Mutations in a minibinder against Pneumocystis jirovecii RNA polymerase II transcription factor B subunit 2

The starting design was a 69-residue, three-helix minibinder set against a largely helical surface of the target, RNA polymerase II transcription factor B subunit 2. All structures and outcomes here are computed predictions, untested by experiment.

Target sequence: MSFKDNINDYLDQKLPKTTLLRLYKNPSTCLSVFRLLPSLAKQFIFSLLYYPDPFPLDDFDLLVKENTRKQAQALDRLCRIHIFEKKNDHIYFTENFKNEFLVALMGGLL

Starting design: MSAFERFLAFLKDFYLKLFELRKEGEEAAKRSSNPAEARKRHRAALSKLFRRFRREMKSEHPEVVRELF

Predicted starting complex, target first:
């Protein structure tokens, strides 16, 4: 288990949703969290970054080339740390993270 | 233009293609006498678009892949 995987587990297990959503109001925090995500989760984020609506869960397997188990694990991780929300058979990209991550990318925080 | 600016332009272009494909799929479903077949064709088109997106991200934006992944 890599150091990045341990940090992601900590975020999931130690921080309440309201605290995470407040942290996501800071662009550099969003970028730091993103850098610690597994590669598959990063791919999901870039696939949906400019998608304007919730994405149908039934079509989610089209976003990446990976087996169903690895897809489900990455999606579950993103939902548990509230970058995505699963509801009504759709995936919603959490607006705080989406908007502030874009600010980090556009603002050259990298 | 920086590597990330080029990447963001790539994402915006992909989004426009995805948005147009979704609108076409919605119209096809409304007019189809066989909605299941219309959905199957739409999923095939989406699959092709996402395969191209993944391929181009790796081949045309290796700097961003190296930096972020």
């Amino acid at each position: 288990m890599s150091f990045k995987d341990n940090i992601n587990d900590y975020l999931d297990q130690k921080l309440p949703k309201t605290t995470l959503l407040r942290l996501y109001k800071n662009p550099s925090t969003c970028l730091s969290v993103f850098r610690l995500l597994p590669s598959l989760a990063k791919q999901f984020i870039f696939s949906l970054l400019y998608y304007p609506d919730p994405f149908p869960l039934d079509d989610f397997d089209l976003l990446v080339k990976e087996n169903t188990r690895k897809q489900a694990q990455a999606l579950d991780r993103l939902c548990r740390i509230h970058i995505f929300e699963k509801k009504n058979d759709h995936i919603y990209f959490t607006e705080n993270f989406k908007n502030e991550f874009l600010v980090a990318l556009m603002g050259g925080l990298l | 233009m920086s590597a990330f600016e080029r990447f963001l332009a790539f994402l915006k272009d992909f989004y426009l293609k995805l948005f147009e494909l979704r609108k076409e799929g919605e119209e096809a479903a409304k007019r189809s006498s066989n909605p299941a077949e219309a959905r199957k064709r739409h999923r095939a088109a989406l699959s092709k678009l996402f395969r191209r997106f993944r391929r181009e991200m790796k081949s045309e934006h290796p700097e961003v892949v190296r930096e972020l992944f």

In the binder's first helix, Phe4 and Leu8 lay against target Leu105, Phe7 and Leu11 against target Phe46, and Tyr15 along the target's Tyr50–Pro52 loop. In the second, Arg39 and Arg43 formed salt bridges with target Asp59, while Phe50 met target Leu62 and Leu63. Binder Phe53, Leu68 and Phe69 also gathered around target Phe46. This design was the first lead, and each new design was made from and compared with the current lead.

Arg54→Lys, in the second helix, was predicted to do essentially nothing to binding. The arginine had hydrogen-bonded to the backbone of target Leu62 and Leu63 and rested against Val64 and Lys65, whereas the lysine only grazed target Gln43 and Val64. Those hydrogen bonds therefore seemed to bring little net benefit, and the lead was unchanged.

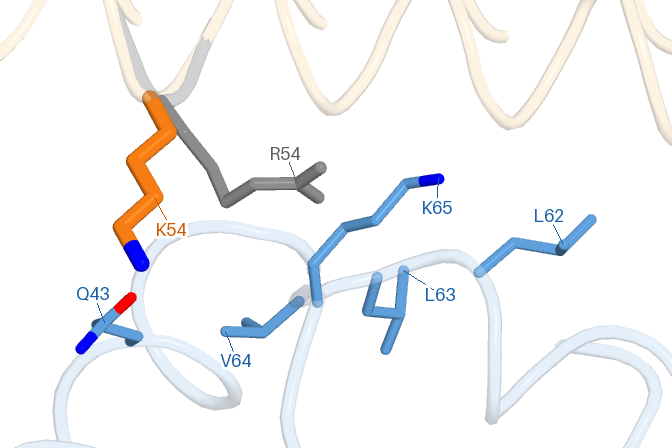
Arg54→Lys with target Gln43 and Leu62 through Lys65, showing the old side chain in gray, the new one in orange and target residues in blue. Throughout, dashed lines are the polar contacts of just the one model drawn; the text goes by what most predictions agree on, which may be fewer bonds.

Given Lys23→Arg, in the first helix, the expected binding was about the same. Neither side chain made a lasting contact with the target, and both carry a positive charge. The mutation was not kept.

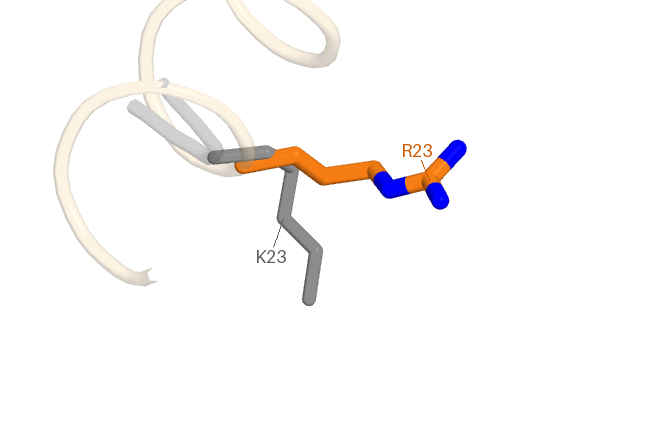
Lys23→Arg, with no target residue near enough to be drawn.

After Leu68→Tyr, in the third helix, modelled binding moved neither up nor down. Tyrosine preserved the contacts with target Phe34 and Phe46 and the backbone hydrogen bond to target Lys42. It lost target Leu110, and binder Glu67 lost its backbone hydrogen bond to target Arg35. An aromatic ring apparently served this greasy patch about as well as leucine, which was retained.

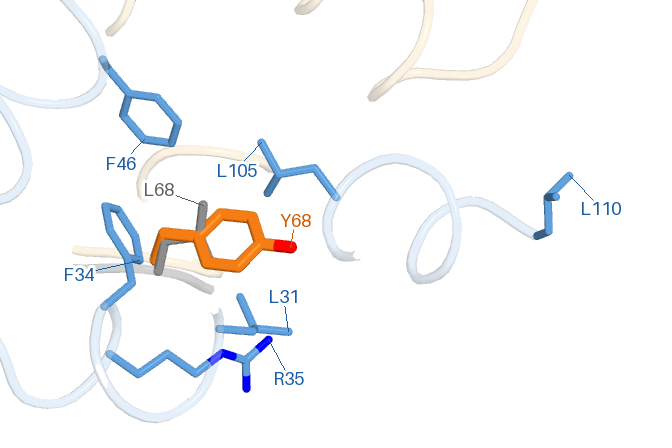
Leu68→Tyr with target Phe34, Arg35, Phe46 and Leu110.

The Leu46→Phe design behaved in prediction as a binder equivalent to the current lead. From the second helix, the ring still touched target Leu62 and also reached target Phe55, while binder Leu68 lost target Leu110. The site seemed to have room for a larger hydrophobic group without rewarding it, so the lead stood.

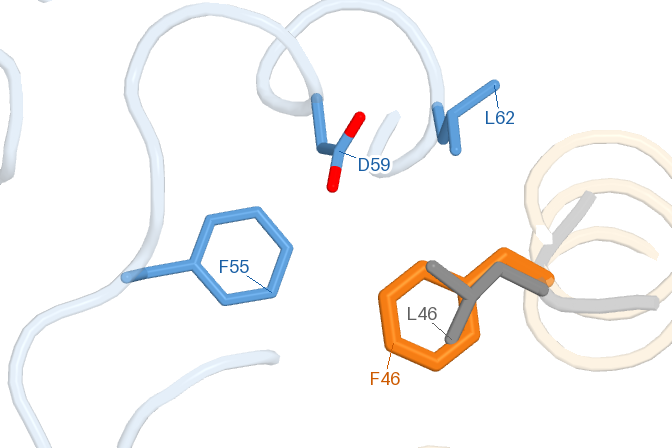
Leu46→Phe with target Phe55, Asp59 and Leu62.

The computed effect of Phe14→His on binding was positive. Both rings, on the first helix, only brushed target Ser47, so the contacts did not explain the gain. A smaller, more polar ring may simply be a better neighbor for a serine hydroxyl. This design became the current lead.

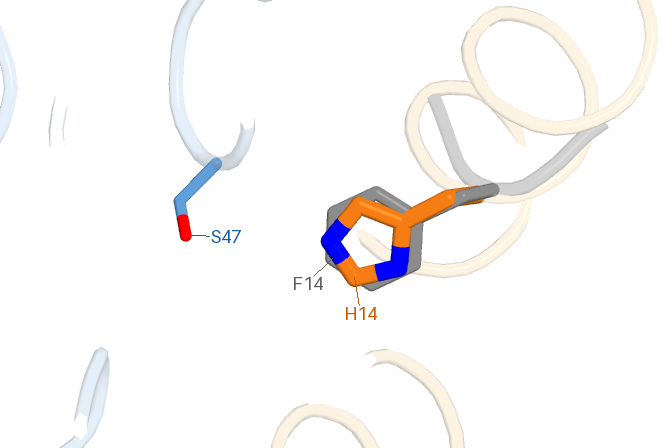
Phe14→His with target Ser47.

Under Arg43→Lys, the interface was predicted to become weaker. The arginine had formed salt bridges with target Asp59 and Asp61 and a hydrogen bond to the backbone of target Asp58; lysine kept only the contact with target Leu62. Binder Arg22 also traded target Asp59 for Asp53. Arginine's broad guanidinium group can engage several oxygens at once, which probably suited this acidic stretch in this lead, and it was retained.

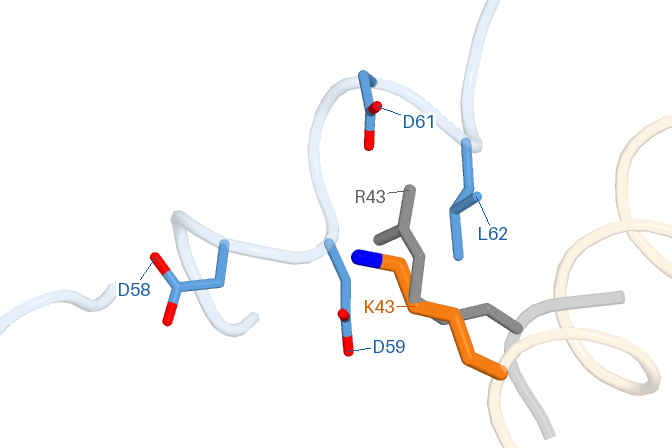
Arg43→Lys with target Asp58, Asp59, Asp61 and Leu62.

Phe19→Val/Leu21→Val, both in the first helix, was predicted to enhance binding. In the current lead, neither original residue had held a steady contact. Val19 now met target Tyr51, Val21 stayed clear of the target, and binder Phe50 gained target Ser47. The smaller side chains may have let the helices settle better, but neither mutation could be credited alone. Both were carried forward in the new lead.

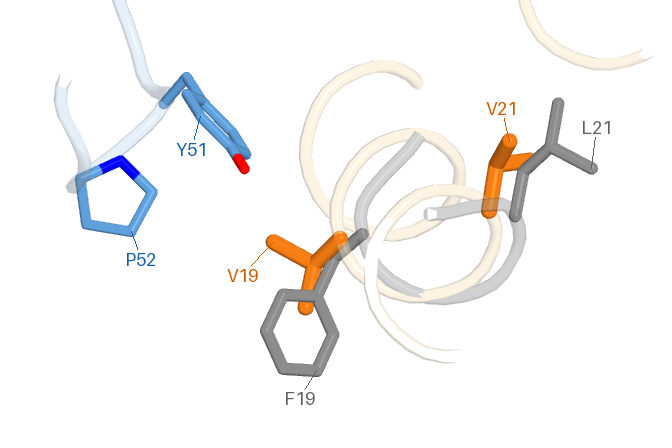
Phe19→Val/Leu21→Val with target Tyr51 and Pro52.

With Tyr15→Ile, binding was expected to be diminished. Isoleucine still touched target Tyr50 and Tyr51 but no longer reached Pro52, which binder Val19 picked up, and binder Phe50 lost target Ser47. A flat ring likely covers this tyrosine- and proline-rich loop better than a short, branched side chain. Tyr15 was kept.

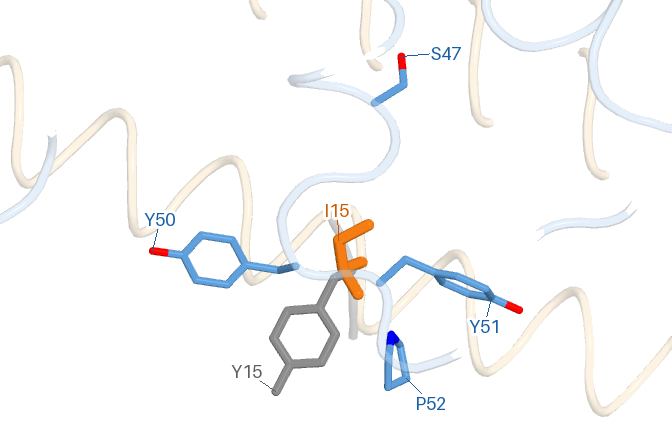
Tyr15→Ile with target Tyr50, Tyr51 and Pro52.

Leu46→Phe/Leu68→Gln moved modelled binding sharply downward. Binder Phe46 exchanged target Leu62 for Phe55. Gln68 only skimmed target Phe34, giving up leucine's contacts with target Phe46 and Leu110 and the backbone hydrogen bond to target Lys42. Because Leu46→Phe alone had been neutral, though in an earlier lead, the likelier cause was a polar amide in a hydrophobic patch. Neither mutation was kept.

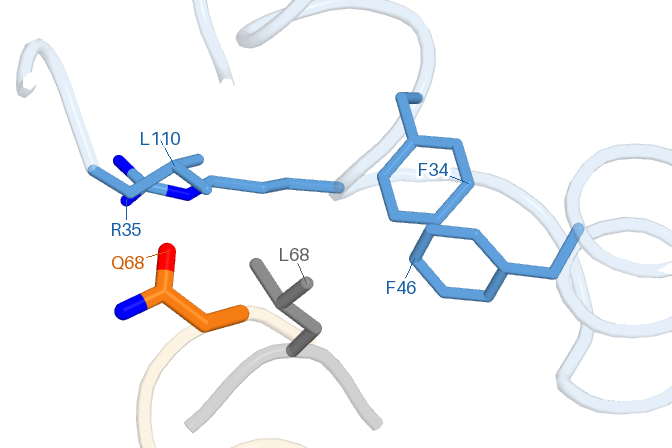
Leu68→Gln with target Phe34, Arg35, Phe46 and Leu110.

The Arg54→Tyr design was modelled as a compromised binder. Tyrosine lay against target Gln43, Leu63 and Val64 and hydrogen-bonded to target Ser47 and the Leu63 backbone. However, binder Leu18, Val19 and Arg22 lost contacts with the target's Tyr51–Pro56 stretch, and binder Arg51 came close to the like-charged target Lys65. The bulky ring may have won local contacts at the expense of the overall fit, and it was dropped.

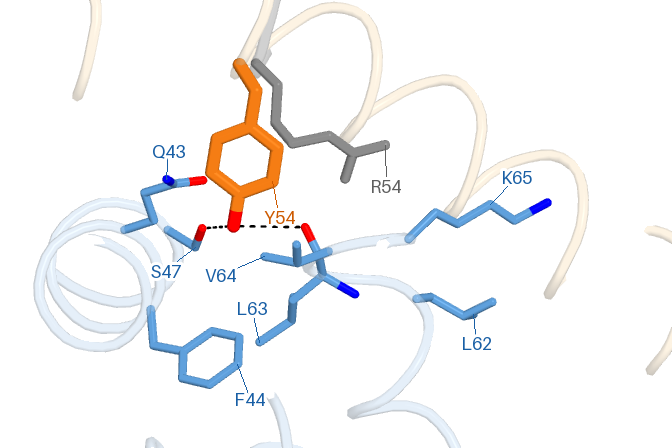
Arg54→Tyr with target Gln43, Ser47, Leu63, Val64 and Lys65.

The predicted effect of Leu68→Ile was negative. Like tyrosine earlier, isoleucine kept target Phe34, Phe46 and Lys42 but lost Leu110. This time binder Glu67 lost its salt bridge to target Arg35 as well as the hydrogen bond, and binder Phe50 lost target Ser47. Branching next to the backbone may have disturbed the binder's end in a way that leucine and tyrosine did not. Leu68 remained.

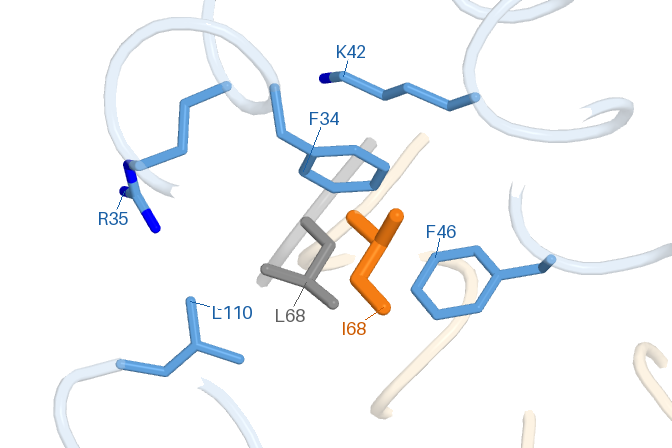
Leu68→Ile with target Phe34, Arg35, Lys42, Phe46 and Leu110.

Under Leu18→Ala/Phe69→Gly, the computed interface became neither stronger nor weaker. Ala18 kept target Tyr51 but lost Phe55. The terminal Phe69 had spanned target Ser39, Lys42, Gln43 and Phe46, whereas glycine scarcely reached Lys42. Binder Leu8 and Leu11 also lost contacts, while binder Arg22 gained hydrogen bonds to the backbone of target Pro52 and Asp53. Either these offset the losses or the removed side chains contributed little. The lead was unchanged.

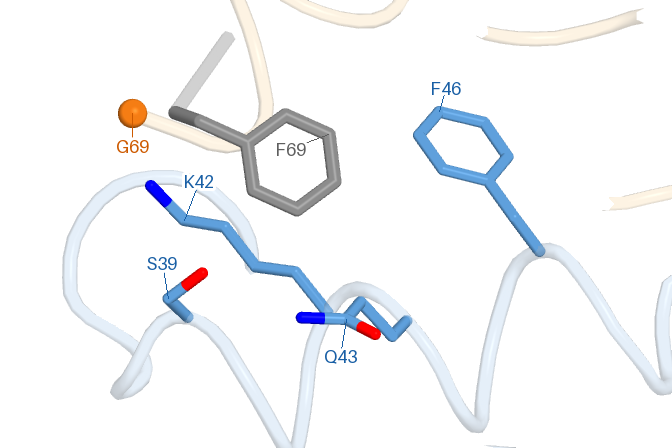
Phe69→Gly with target Ser39, Lys42, Gln43 and Phe46.

Phe7→Trp was predicted to reduce binding. The indole stayed against target Phe46 and extended to target Leu105, but binder Leu8 lost Leu105 and binder Leu11 lost Phe46. The larger ring appeared to displace its neighbors on the first helix, so Phe7 was retained.

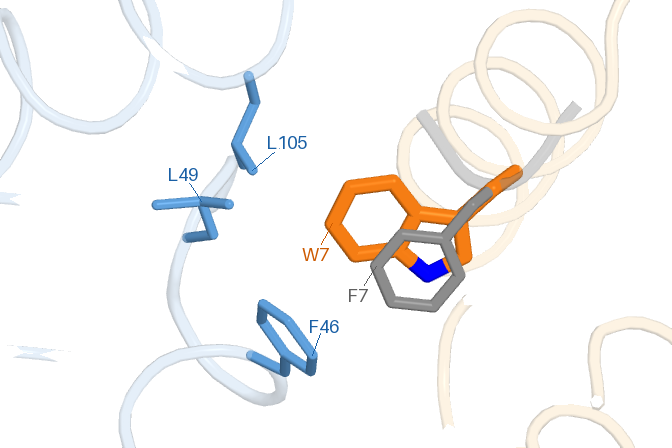
Phe7→Trp with target Phe46, Leu49 and Leu105.

Given Phe4→Arg/Leu16→Ile, the expected binding was largely unaltered. Arg4 kept phenylalanine's contact with target Leu110, added Met106 and Gly108, and hydrogen-bonded to the Met106 backbone. Binder position 16 stayed out of contact, and binder His14 settled against target Ser47. The rim near the target's C-terminus seemed to accept a long charged side chain, but the pair was not adopted.

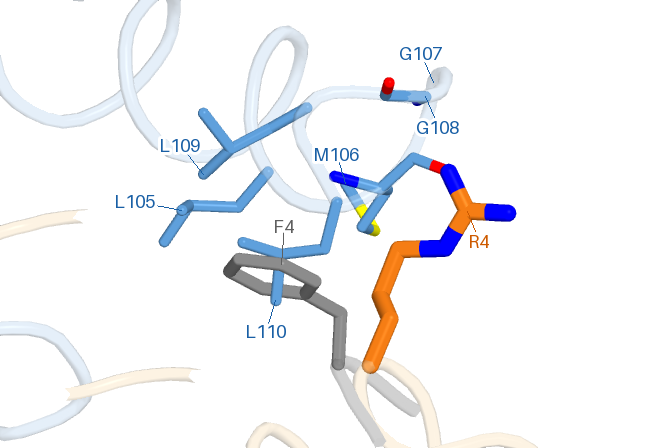
Phe4→Arg with target Leu105 through Leu110.

After Arg54→Val, modelled binding moved strongly upward. Valine touched only target Gln43, giving up arginine's contacts with target Leu62 through Lys65. Elsewhere, binder His14 gained a hydrogen bond to target Ser47 and binder Arg22 shifted from target Tyr51 to Phe55, while binder Arg43 lost its bonds to target Asp58 and Asp59. Since lysine had been neutral here and tyrosine unfavorable, a compact side chain may have let the binder seat more snugly. This design became the current lead.

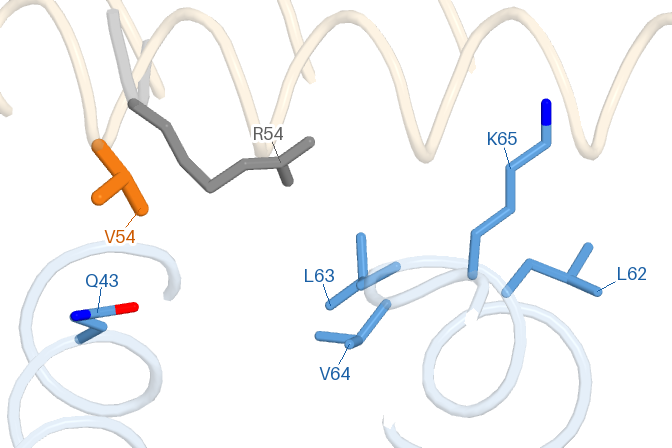
Arg54→Val with target Gln43 and Leu62 through Lys65.

The Phe53→Gln design behaved in prediction as a severely compromised binder. Phenylalanine had lain against target Phe46 and Ser47, and glutamine instead hydrogen-bonded to the Phe46 backbone and to Ser47. Binder His14 lost target Ser47, and binder Tyr15 lost target Tyr51. The new polar bonds apparently could not replace a ring in the hydrophobic center of the interface, and Phe53 was kept.

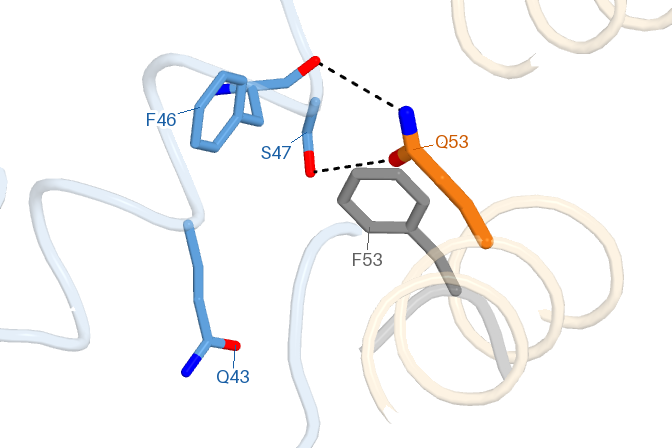
Phe53→Gln with target Gln43, Phe46 and Ser47.

The computed effect of Leu8→Phe was neutral. Both side chains touched target Leu105 and Met106. Binder Leu68 took over from binder Phe4 against target Leu105, and binder Met57 lost target Phe46. The extra bulk seemed only to redistribute hydrophobic contacts, and the lead stood.

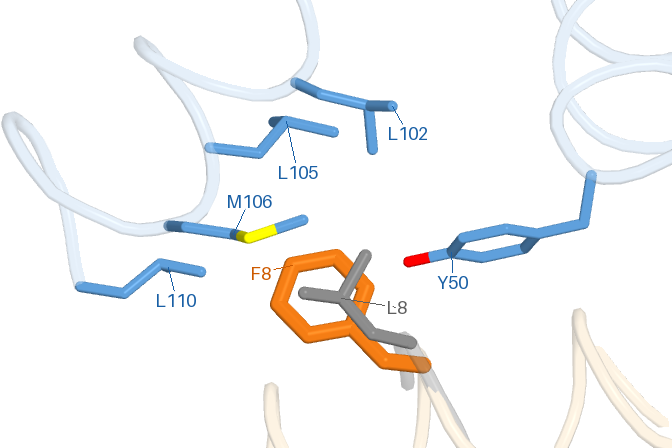
Leu8→Phe with target Tyr50, Leu102, Leu105 and Met106.

Under Phe50→Ala, the interface was predicted to become much weaker. In the current lead, the ring filled a site lined by target Leu40, Gln43, Phe44, Ser47, Leu63 and Val64, of which alanine reached only Leu63. Binder His14 also lost its hydrogen bond to target Ser47. Binder Arg43 regained salt bridges with target Asp59 and Asp61, but these evidently did not make up for a vacated hydrophobic pocket. The mutation was discarded.

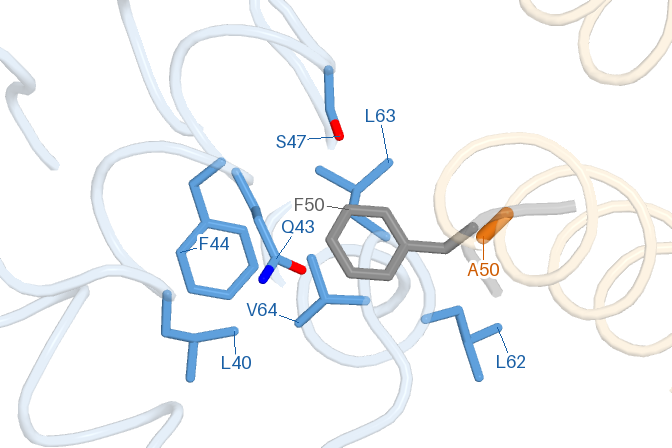
Phe50→Ala with target Leu40, Gln43, Phe44, Ser47, Leu63 and Val64.

The best design overall carried Phe14→His/Phe19→Val/Leu21→Val/Arg54→Val. It was predicted to bind far better than the starting design, with a confidently modelled interface.

Final design: MSAFERFLAFLKDHYLKLVEVRKEGEEAAKRSSNPAEARKRHRAALSKLFRRFVREMKSEHPEVVRELF

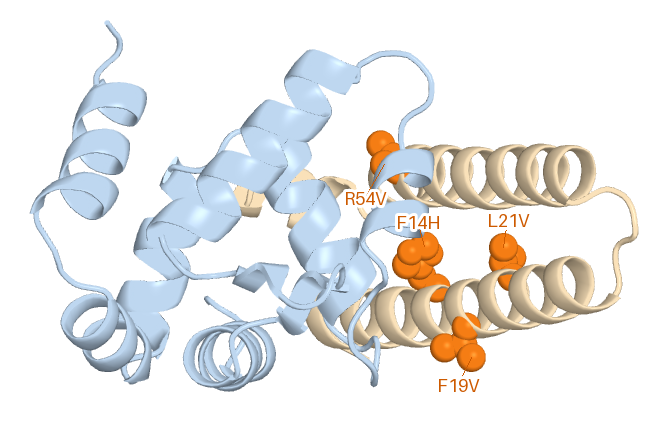
The final complex, with the target in pale blue, the binder in pale orange and the side chains that differ from the start as orange spheres.

The predictions favored a hydrophobic, aromatic center on this target. It was carried by binder Phe50 in the pocket between target Phe44 and Leu63, Phe53 and Phe7 against target Phe46, and Tyr15 along the target's Tyr50–Pro52 loop. Binder position 68 was best served by leucine or tyrosine. Around this center, the predictions favored a compact valine at binder position 54, histidine at 14 beside target Ser47, and valines at 19 and 21, tested only as a pair.

The target's acidic stretch around Asp59 was met in the final design by binder Arg22, Arg39 and His42. Arginine was favored over lysine at binder position 43 in an earlier lead, although its salt bridges were absent from the final design. The predictions disfavored shrinking binder position 50 or 15, placing a polar amide at 53 and probably 68, using isoleucine at 68, and adding a bulkier ring at 7 or 54. Additional hydrogen bonds did not improve predicted binding where they came at the cost of the hydrophobic fit.